Client: A phenylalanine stands out from a strand of my target, a DUF6968 domain-containing protein from Nocardia, in a site made of strands, loops and a helical face. What does a nanobody need to fit there?

The target sequence is: MDWKHDQIARRELQRGDTPVIVRIGRPYQEGISWFCPFRIEGLQNEPFEQAAGGADSVQALYLGLKMIDTVLNSFNADGSITWDGEADLGFPRTSVSGG

The starting nanobody is: QVQLVESGGGLVQPGGSLRLSCAASGFTFSDYSMNWVRQPPGKGLEWVSGIGKKWDIKTYADSVEGRFTIIRDNDKKMVYLQMTSLKTEDTAVYYCAKDLGDGTFVMGYIGGLESEGQGTQVTVSS

The two are predicted to dock like this:
């Protein structure tokens, strides 16, 4: 993924003094499936890069946003990740994870 | 040859528990996201749960969240589905599936998944 040219959206979150950067890429089609690539930087030493699949570009984008929420929450047990000081990170919520 | 062999199904009462297993061979297991899908009687395939190749990020269909747990063991090339609080609507043939793309992570979409096994029958009945 060429993030300079194909990024369509970006959100900056904070975890303590460390920025957590969410990047969303342009959905693309391969065969009958659409894919929405995304990247999350600042959760660990290496960035998380993945794509969500969908039946069309809208579904791929929507499922990509839900996957971003899932990844962020897997690193947010202590509630330290915020968006502009707020605990609500502003992504479509996945299923509530059981405790 | 890609092979996925499901096992661990059976007949249980509502509220019961089962653990499904999937033995994988014929591909570099750790390079792929793995998923469980199911086919209820007389219905099409339904995505149940997925687990990522990196960081073991786990996803669940709304209907099973809080009741099912997906687990992978890269050393043994195994995927498991721990099912608890089973309901009659969980009755289905369960298949394990790998993604078709290099690094594609599937959540709620089955068109990008590859199932190779015969599945394992889960029947939840009084």
């Amino acid at each position: 993924m060429d993030w300079k040219h194909d990024q369509i959206a970006r959100r900056e979150l904070q975890r303590g003094d460390t920025p957590v950067i969410v990047r969303i890429g342009r959905p693309y089609q391969e065969g009958i499936s659409w894919f929405c690539p995304f990247r999350i930087e600042g959760l660990q030493n290496e960035p998380f890069e993945q794509a969500a699949g969908g039946a069309d570009s809208v579904q791929a984008l929507y499922l990509g946003l839900k996957m971003i929420d899932t990844v962020l929450n897997s690193f947010n047990a202590d509630g330290s990740i915020t968006w502009d000081g707020e605990a609500d990170l502003g992504f479509p919520r996945t299923s509530v994870s059981g405790g | 040859q890609v092979q996925l062999v499901e096992s661990g199904g059976g007949l249980v009462q509502p509220g019961g528990s089962l653990r499904l297993s999937c033995a994988a061979s014929g591909f570099t297991f750790s390079d792929y996201s793995m998923n469980w899908v199911r086919q209820p009687p007389g219905k099409g395939l339904e995505w149940v749960s997925g687990i990522g190749k990196k960081w073991d990020i786990k996803t669940y269909a709304d209907s099973v969240e809080g009741r099912f747990t997906i687990i992978r063991d890269n050393d043994k090339k195994m995927v498991y589905l721990q099912m608890t609080s089973l309901k009659t609507e969980d009755t289905a043939v369960y298949y394990c599936a790998k993604d078709l793309g290099d690094g594609t992570f599937v959540m709620g979409y089955i068109g990008g998944l590859e199932s190779e096994g015969q599945g394992t029958q889960v029947t939840v009945s009084s």

Consultant: That residue is target F35. Every structure and binding effect we discuss is inferred by computation, and none is an experimental observation. Numbering runs sequentially along each chain, without an antibody scheme. Each step is compared with the baseline, the best design so far.

Client: The first step is Y109N, in the binder's CDR3 loop. What does the tyrosine touch, and how does the mutation fare?

Consultant: Y109 hydrogen-bonds to target S33 and lies against S33, G53, G54 and A55. The mutation is predicted to weaken binding. The variant has no reliable placement, so its contacts are unknown. Glycines leave backbone exposed for a flat ring to rest on, and asparagine probably covers too little of it.

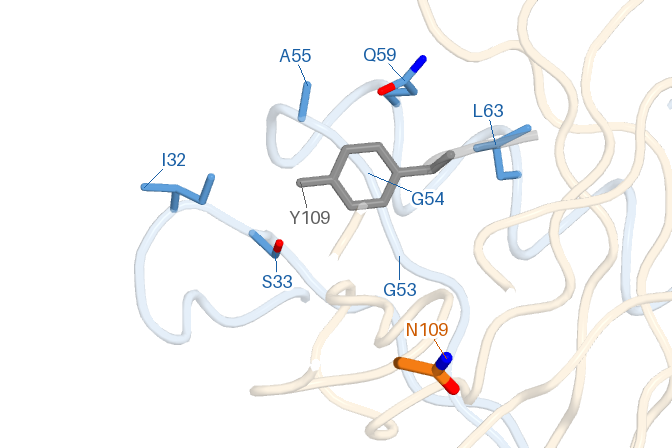
Y109N, overlaid on the earlier pose near target S33 and G53 to A55, with the old side chain gray, the new one orange and target residues blue. Each close-up shows one of several predicted models, with close polar atoms joined by dashes; some don't hold up in repeat predictions, and the text doesn't count them.

Client: In CDR2, binder W55 rests against target L43, Q44, F48 and F75. What about W55Y?

Consultant: Predicted affinity is lower, and the model cannot place this variant with confidence. Tyrosine is still aromatic, but its single ring may not span this largely hydrophobic patch as tryptophan does.

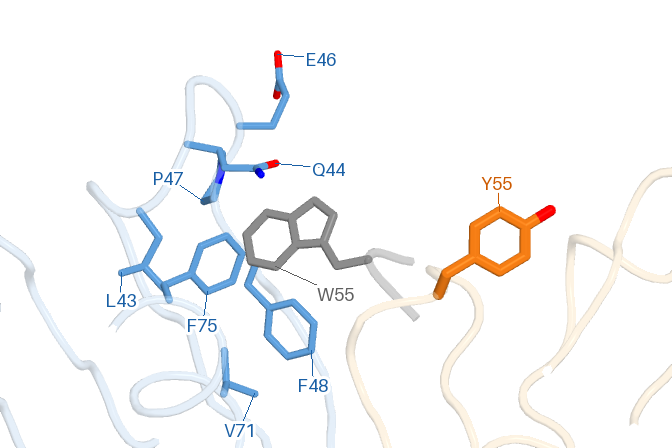
W55Y, overlaid on the earlier pose among target L43, Q44, F48 and F75.

Client: Binder G111 only grazes target S33. How does G111R do?

Consultant: It is less likely to bind, by the model, and yields no dependable pose. That faint contact explains little. The loop may need glycine's flexibility, or lack room for arginine.

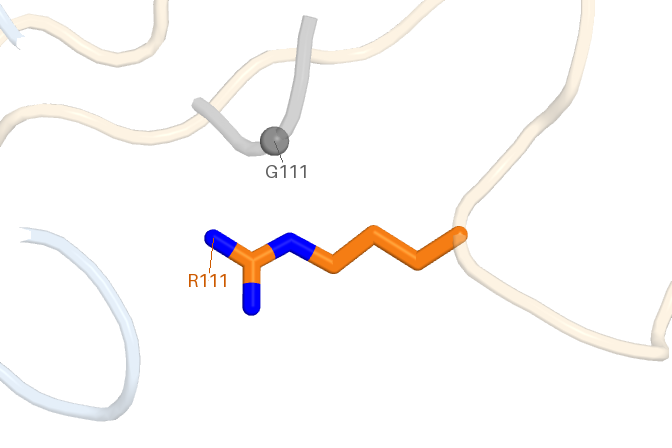
G111R, overlaid on the earlier pose, with no target residue near enough to draw.

Client: Next is G103I/G112S. Binder G103 brushes target Q50 and A51, while G112 brushes target S33.

Consultant: The pair is predicted to be helpful and becomes the baseline. I103 still only skims Q50 and A51, whereas S112 settles against target F35. Elsewhere, binder E65 loses its packing with target S95. The F35 contact may help, and replacing two glycines may stiffen the loop, but neither mutation can be credited alone.

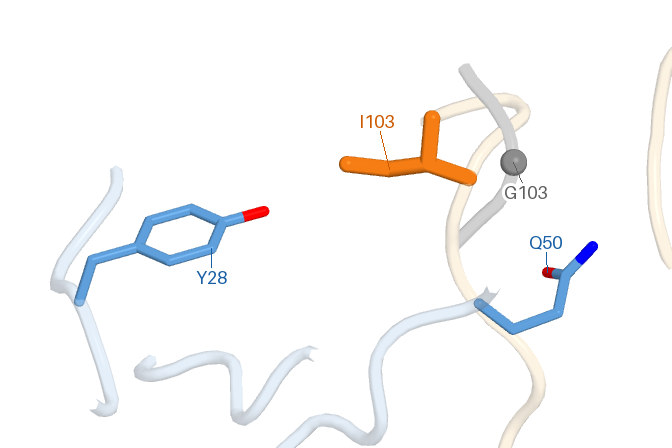
G103I, shown with target Y28 and Q50.

Client: Binder K54 forms a salt bridge with target E46. What happens with K54R?

Consultant: That is predicted to be harmful, so lysine stays. No trustworthy pose shows whether the bridge survives. Arginine keeps the positive charge, which suggests that the reach or shape of the charged group also matters.

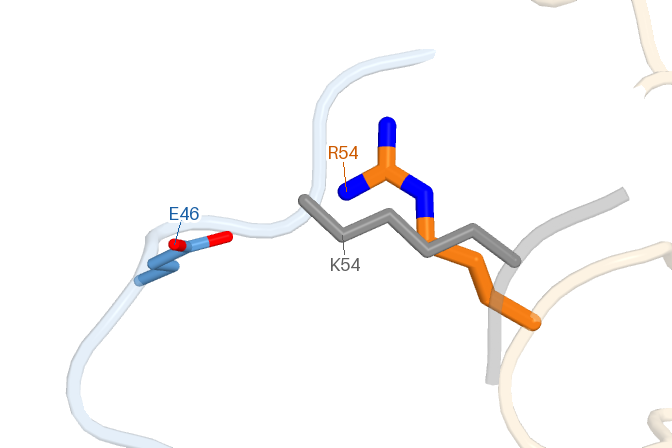
K54R, shown beside target E46.

Client: And Y109Q? In this baseline the tyrosine still bonds to target S33 and covers G53 to A55.

Consultant: Predicted affinity is far lower, with the binding geometry unresolved. Glutamine can form hydrogen bonds, but a flexible amide is probably a poor substitute for a broad, rigid ring.

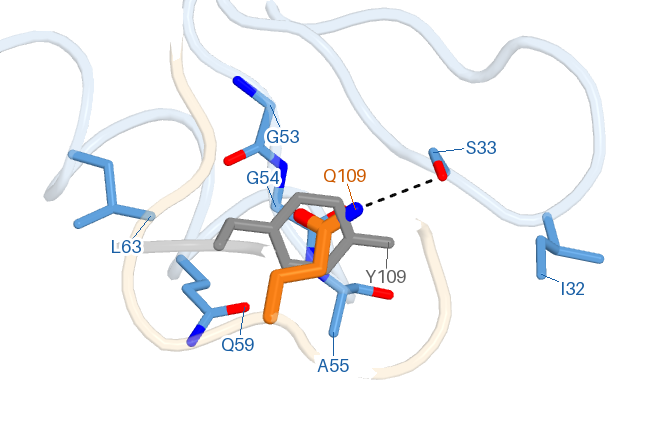
Y109Q, shown with target S33, G53, G54 and A55.

Client: What does Y109V do in place of those same tyrosine contacts?

Consultant: It is predicted to weaken binding greatly, and no convincing pose emerges. Valine is hydrophobic, but short, branched and without a hydroxyl, so greasiness alone seems insufficient here.

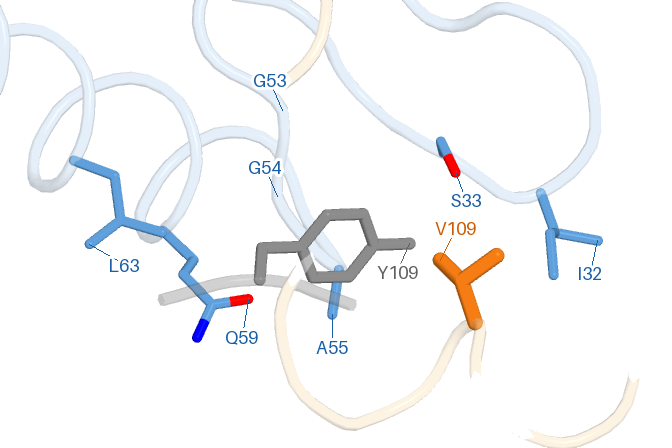
Y109V, overlaid on the earlier pose near target S33 and G53 to A55.

Client: Now W55I/G111Q. Binder W55 here contacts target Q44, E46, F48 and F75, and G111 hardly meets target S33.

Consultant: By the model, this variant is much less likely to bind, and its placement is uncertain. Losing the large ring or the flexible glycine could each contribute; this step cannot separate them.

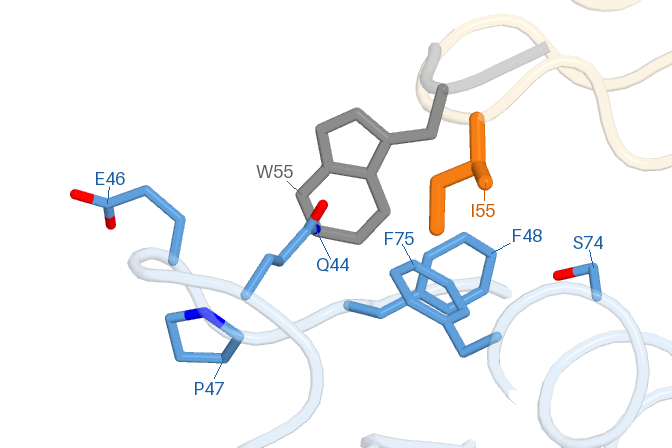
W55I, from the paired mutation, shown with target Q44, E46, F48 and F75.

Client: Binder V106 makes only glancing contact with M67 on the target's helix. How about V106T?

Consultant: It is superior by the score and joins the baseline. T106 touches M67 just as lightly, so the contacts do not explain the gain. Threonine has nearly valine's shape, and its hydroxyl may suit a partly exposed position.

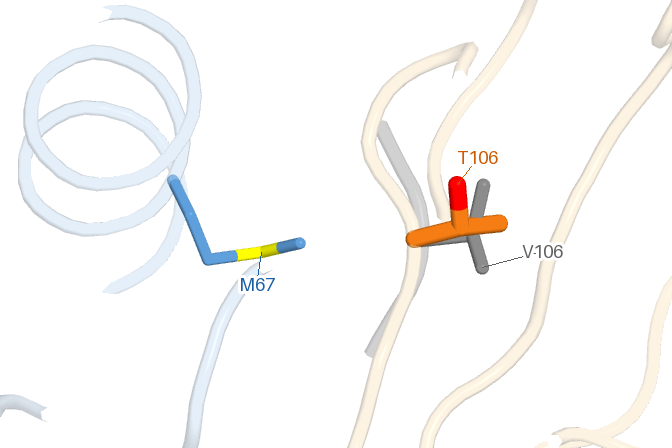
V106T, shown beside target M67.

Client: What about threonine at another position, Y109T, replacing the ring that meets target S33 and G53 to A55?

Consultant: That mutation is predicted to be very harmful, leaving no credible pose. Threonine has a hydroxyl, as tyrosine does, but holds it close to the backbone, probably too far from S33, and offers no flat face.

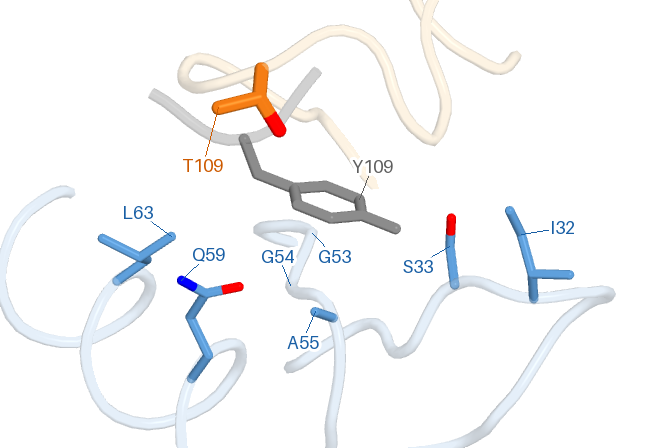
Y109T, overlaid on the earlier pose near target S33, G53, G54 and A55.

Client: And W55I alone? The tryptophan currently leans on target Q44, F48 and F75.

Consultant: Predicted affinity falls sharply, and the model settles on no clear arrangement. This mutation therefore needs no change at binder G111 to produce a large loss. Isoleucine presumably cannot cover both target phenylalanines as the wide indole ring does.

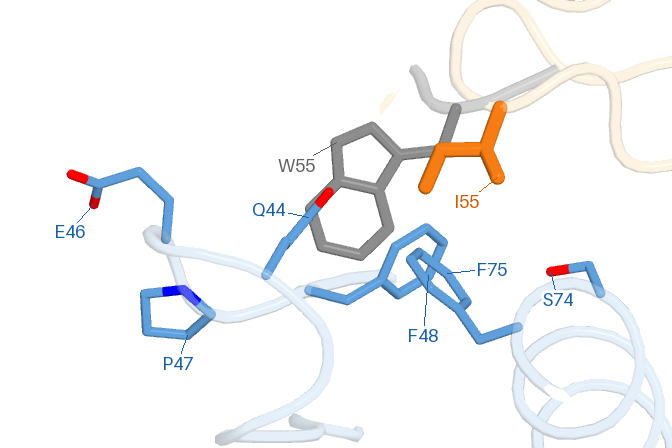
W55I, shown with target Q44, F48 and F75.

Client: Binder G101 has no consistent contact with the target. What does G101D do?

Consultant: It is predicted to strengthen binding and is carried forward. D101 lies near target E30, a pairing of like charges that should be unfavorable in itself. However, neighboring binder L100 gains packing against target F35. Aspartate may shape the loop in a way that outweighs the repulsion.

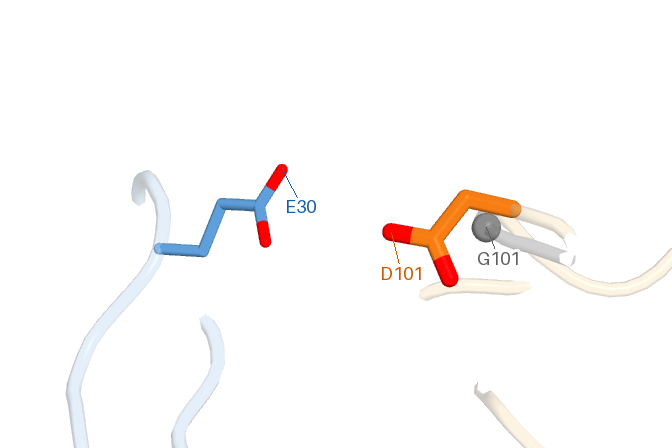
G101D, shown beside target E30.

Client: Then L100M, where the binder's leucine touches target E30 and F35?

Consultant: The variant is far inferior by the score. M100 keeps F35 but loses E30. Binder I103 gains packing with target Q50, while binder T104 gains packing with target F48 and a backbone hydrogen bond to Q50. In CDR2, however, K54 loses its salt bridge to target E46, W55 loses contact with E46, and I57 leaves target V71. Methionine seems to shift the interface, with the new CDR3 contacts failing to repay the CDR2 losses.

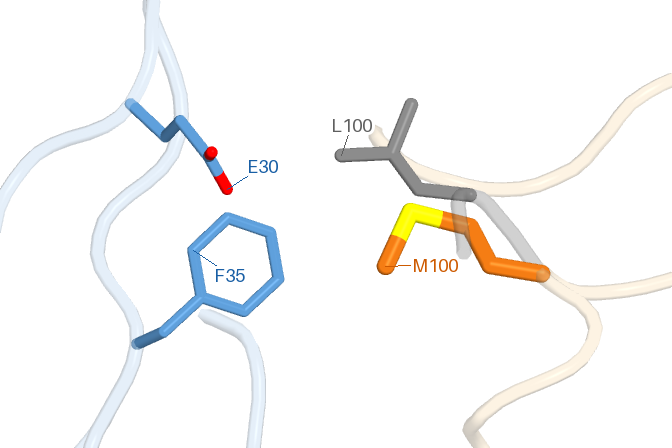
L100M, shown with target E30 and F35.

Client: Binder S112 sits against target F35. How does S112F fare?

Consultant: It is predicted to weaken binding. F112 contacts both F35 and target G53, but binder F105 loses its packing with target Q50. The bulky ring may nudge the loop out of position, so an added contact need not mean a better fit.

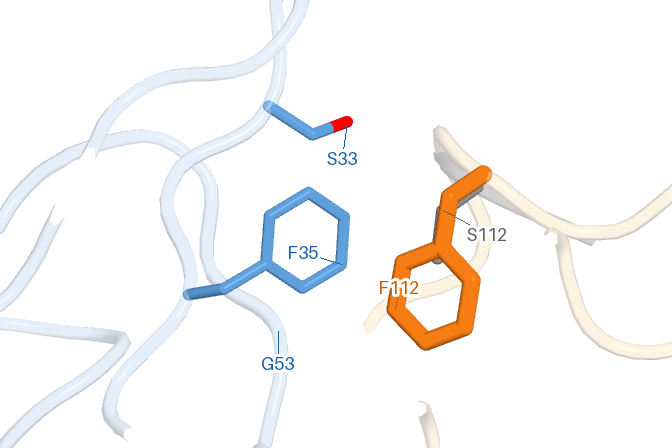
S112F, shown with target S33, F35 and G53.

Client: Consider W55V/Y109T. Binder W55 now touches target L43, Q44, E46, P47, F48 and F75, while Y109 retains target S33 and G53 to A55.

Consultant: Together they are predicted to be very harmful, and the complex cannot be modelled reliably. Two separate patches probably lose their aromatic cover. Y109T is already a large loss alone, so the share due to W55V is unknown.

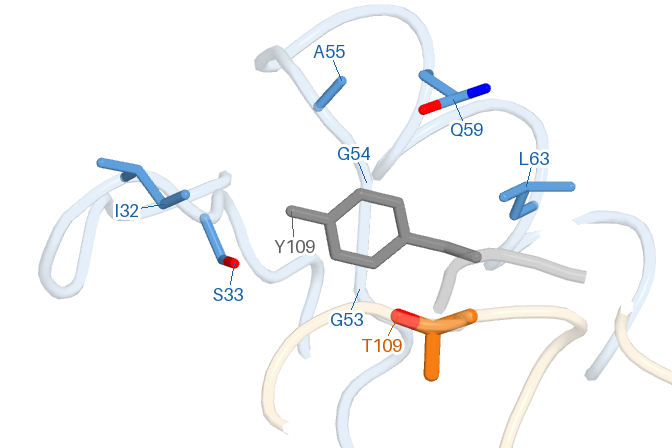
Y109T, from the paired mutation, overlaid on the earlier pose near target S33 and G53 to A55.

Client: Binder F105 nestles against target F48, Q50 and M67, and its backbone hydrogen-bonds to that of target A51. What about F105M?

Consultant: It is predicted to be harmless, about level with the baseline, which keeps phenylalanine. M105 preserves the same packing partners and the backbone bond. That bond needs no particular side chain, and methionine apparently fills the hydrophobic space adequately.

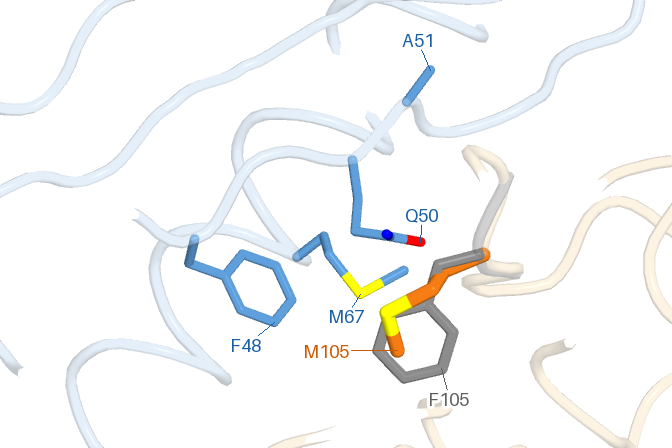
F105M, shown with target F48, Q50, A51 and M67.

Client: How does Y109T do on the baseline that includes D101? The tyrosine still bonds to target S33 and lies over G53 to A55.

Consultant: Predicted affinity is again far lower, with no well-defined pose. The gain from G101D does not appear to relieve the need for tyrosine.

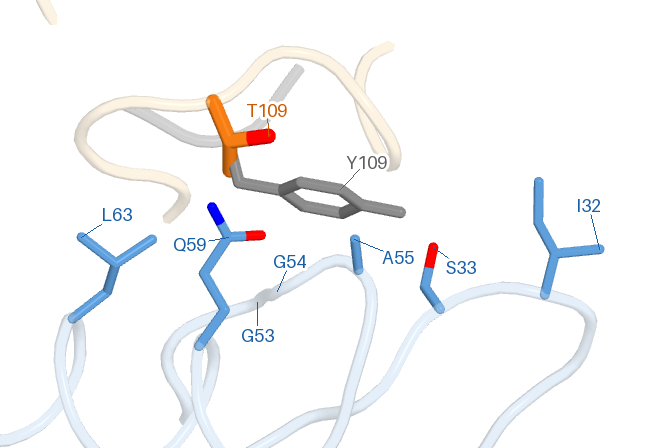
Y109T, overlaid on the earlier pose beside target S33, G53, G54 and A55.

Client: Which design ranks highest overall?

Consultant: The one carrying G101D/G103I/V106T/G112S. Its predicted affinity is far higher than the starting design's, although the modelled interface is only moderately confident.

Its sequence is: QVQLVESGGGLVQPGGSLRLSCAASGFTFSDYSMNWVRQPPGKGLEWVSGIGKKWDIKTYADSVEGRFTIIRDNDKKMVYLQMTSLKTEDTAVYYCAKDLDDITFTMGYIGSLESEGQGTQVTVSS

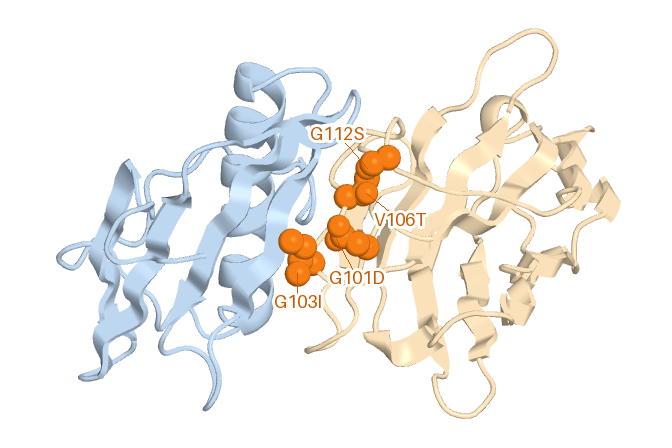
The whole final complex, with the target pale blue, the binder pale orange and side chains that differ from the start as orange spheres.

Client: So what does this target want from a binder?

Consultant: The predictions favor two aromatic anchors on the binder: tryptophan at 55, spread over target F48 and F75, and tyrosine at 109, lying across target G53 to A55 and bonding to S33. They also favor lysine at 54, opposite target E46.

Around target F35, the preferred binder residues are leucine at 100 and a small serine at 112, alongside T104. Binder I103 and F105 both make backbone hydrogen bonds to target A51 in the final model, and position 105 accepts either phenylalanine or methionine. I103 and S112 are supported only as a pair. D101 and T106 are favored despite offering little direct attraction, perhaps through loop shape or solvent exposure.

The predictions argue against shrinking either anchor, placing arginine at 54 or 111, swapping leucine for methionine at 100, or crowding position 112 with a ring.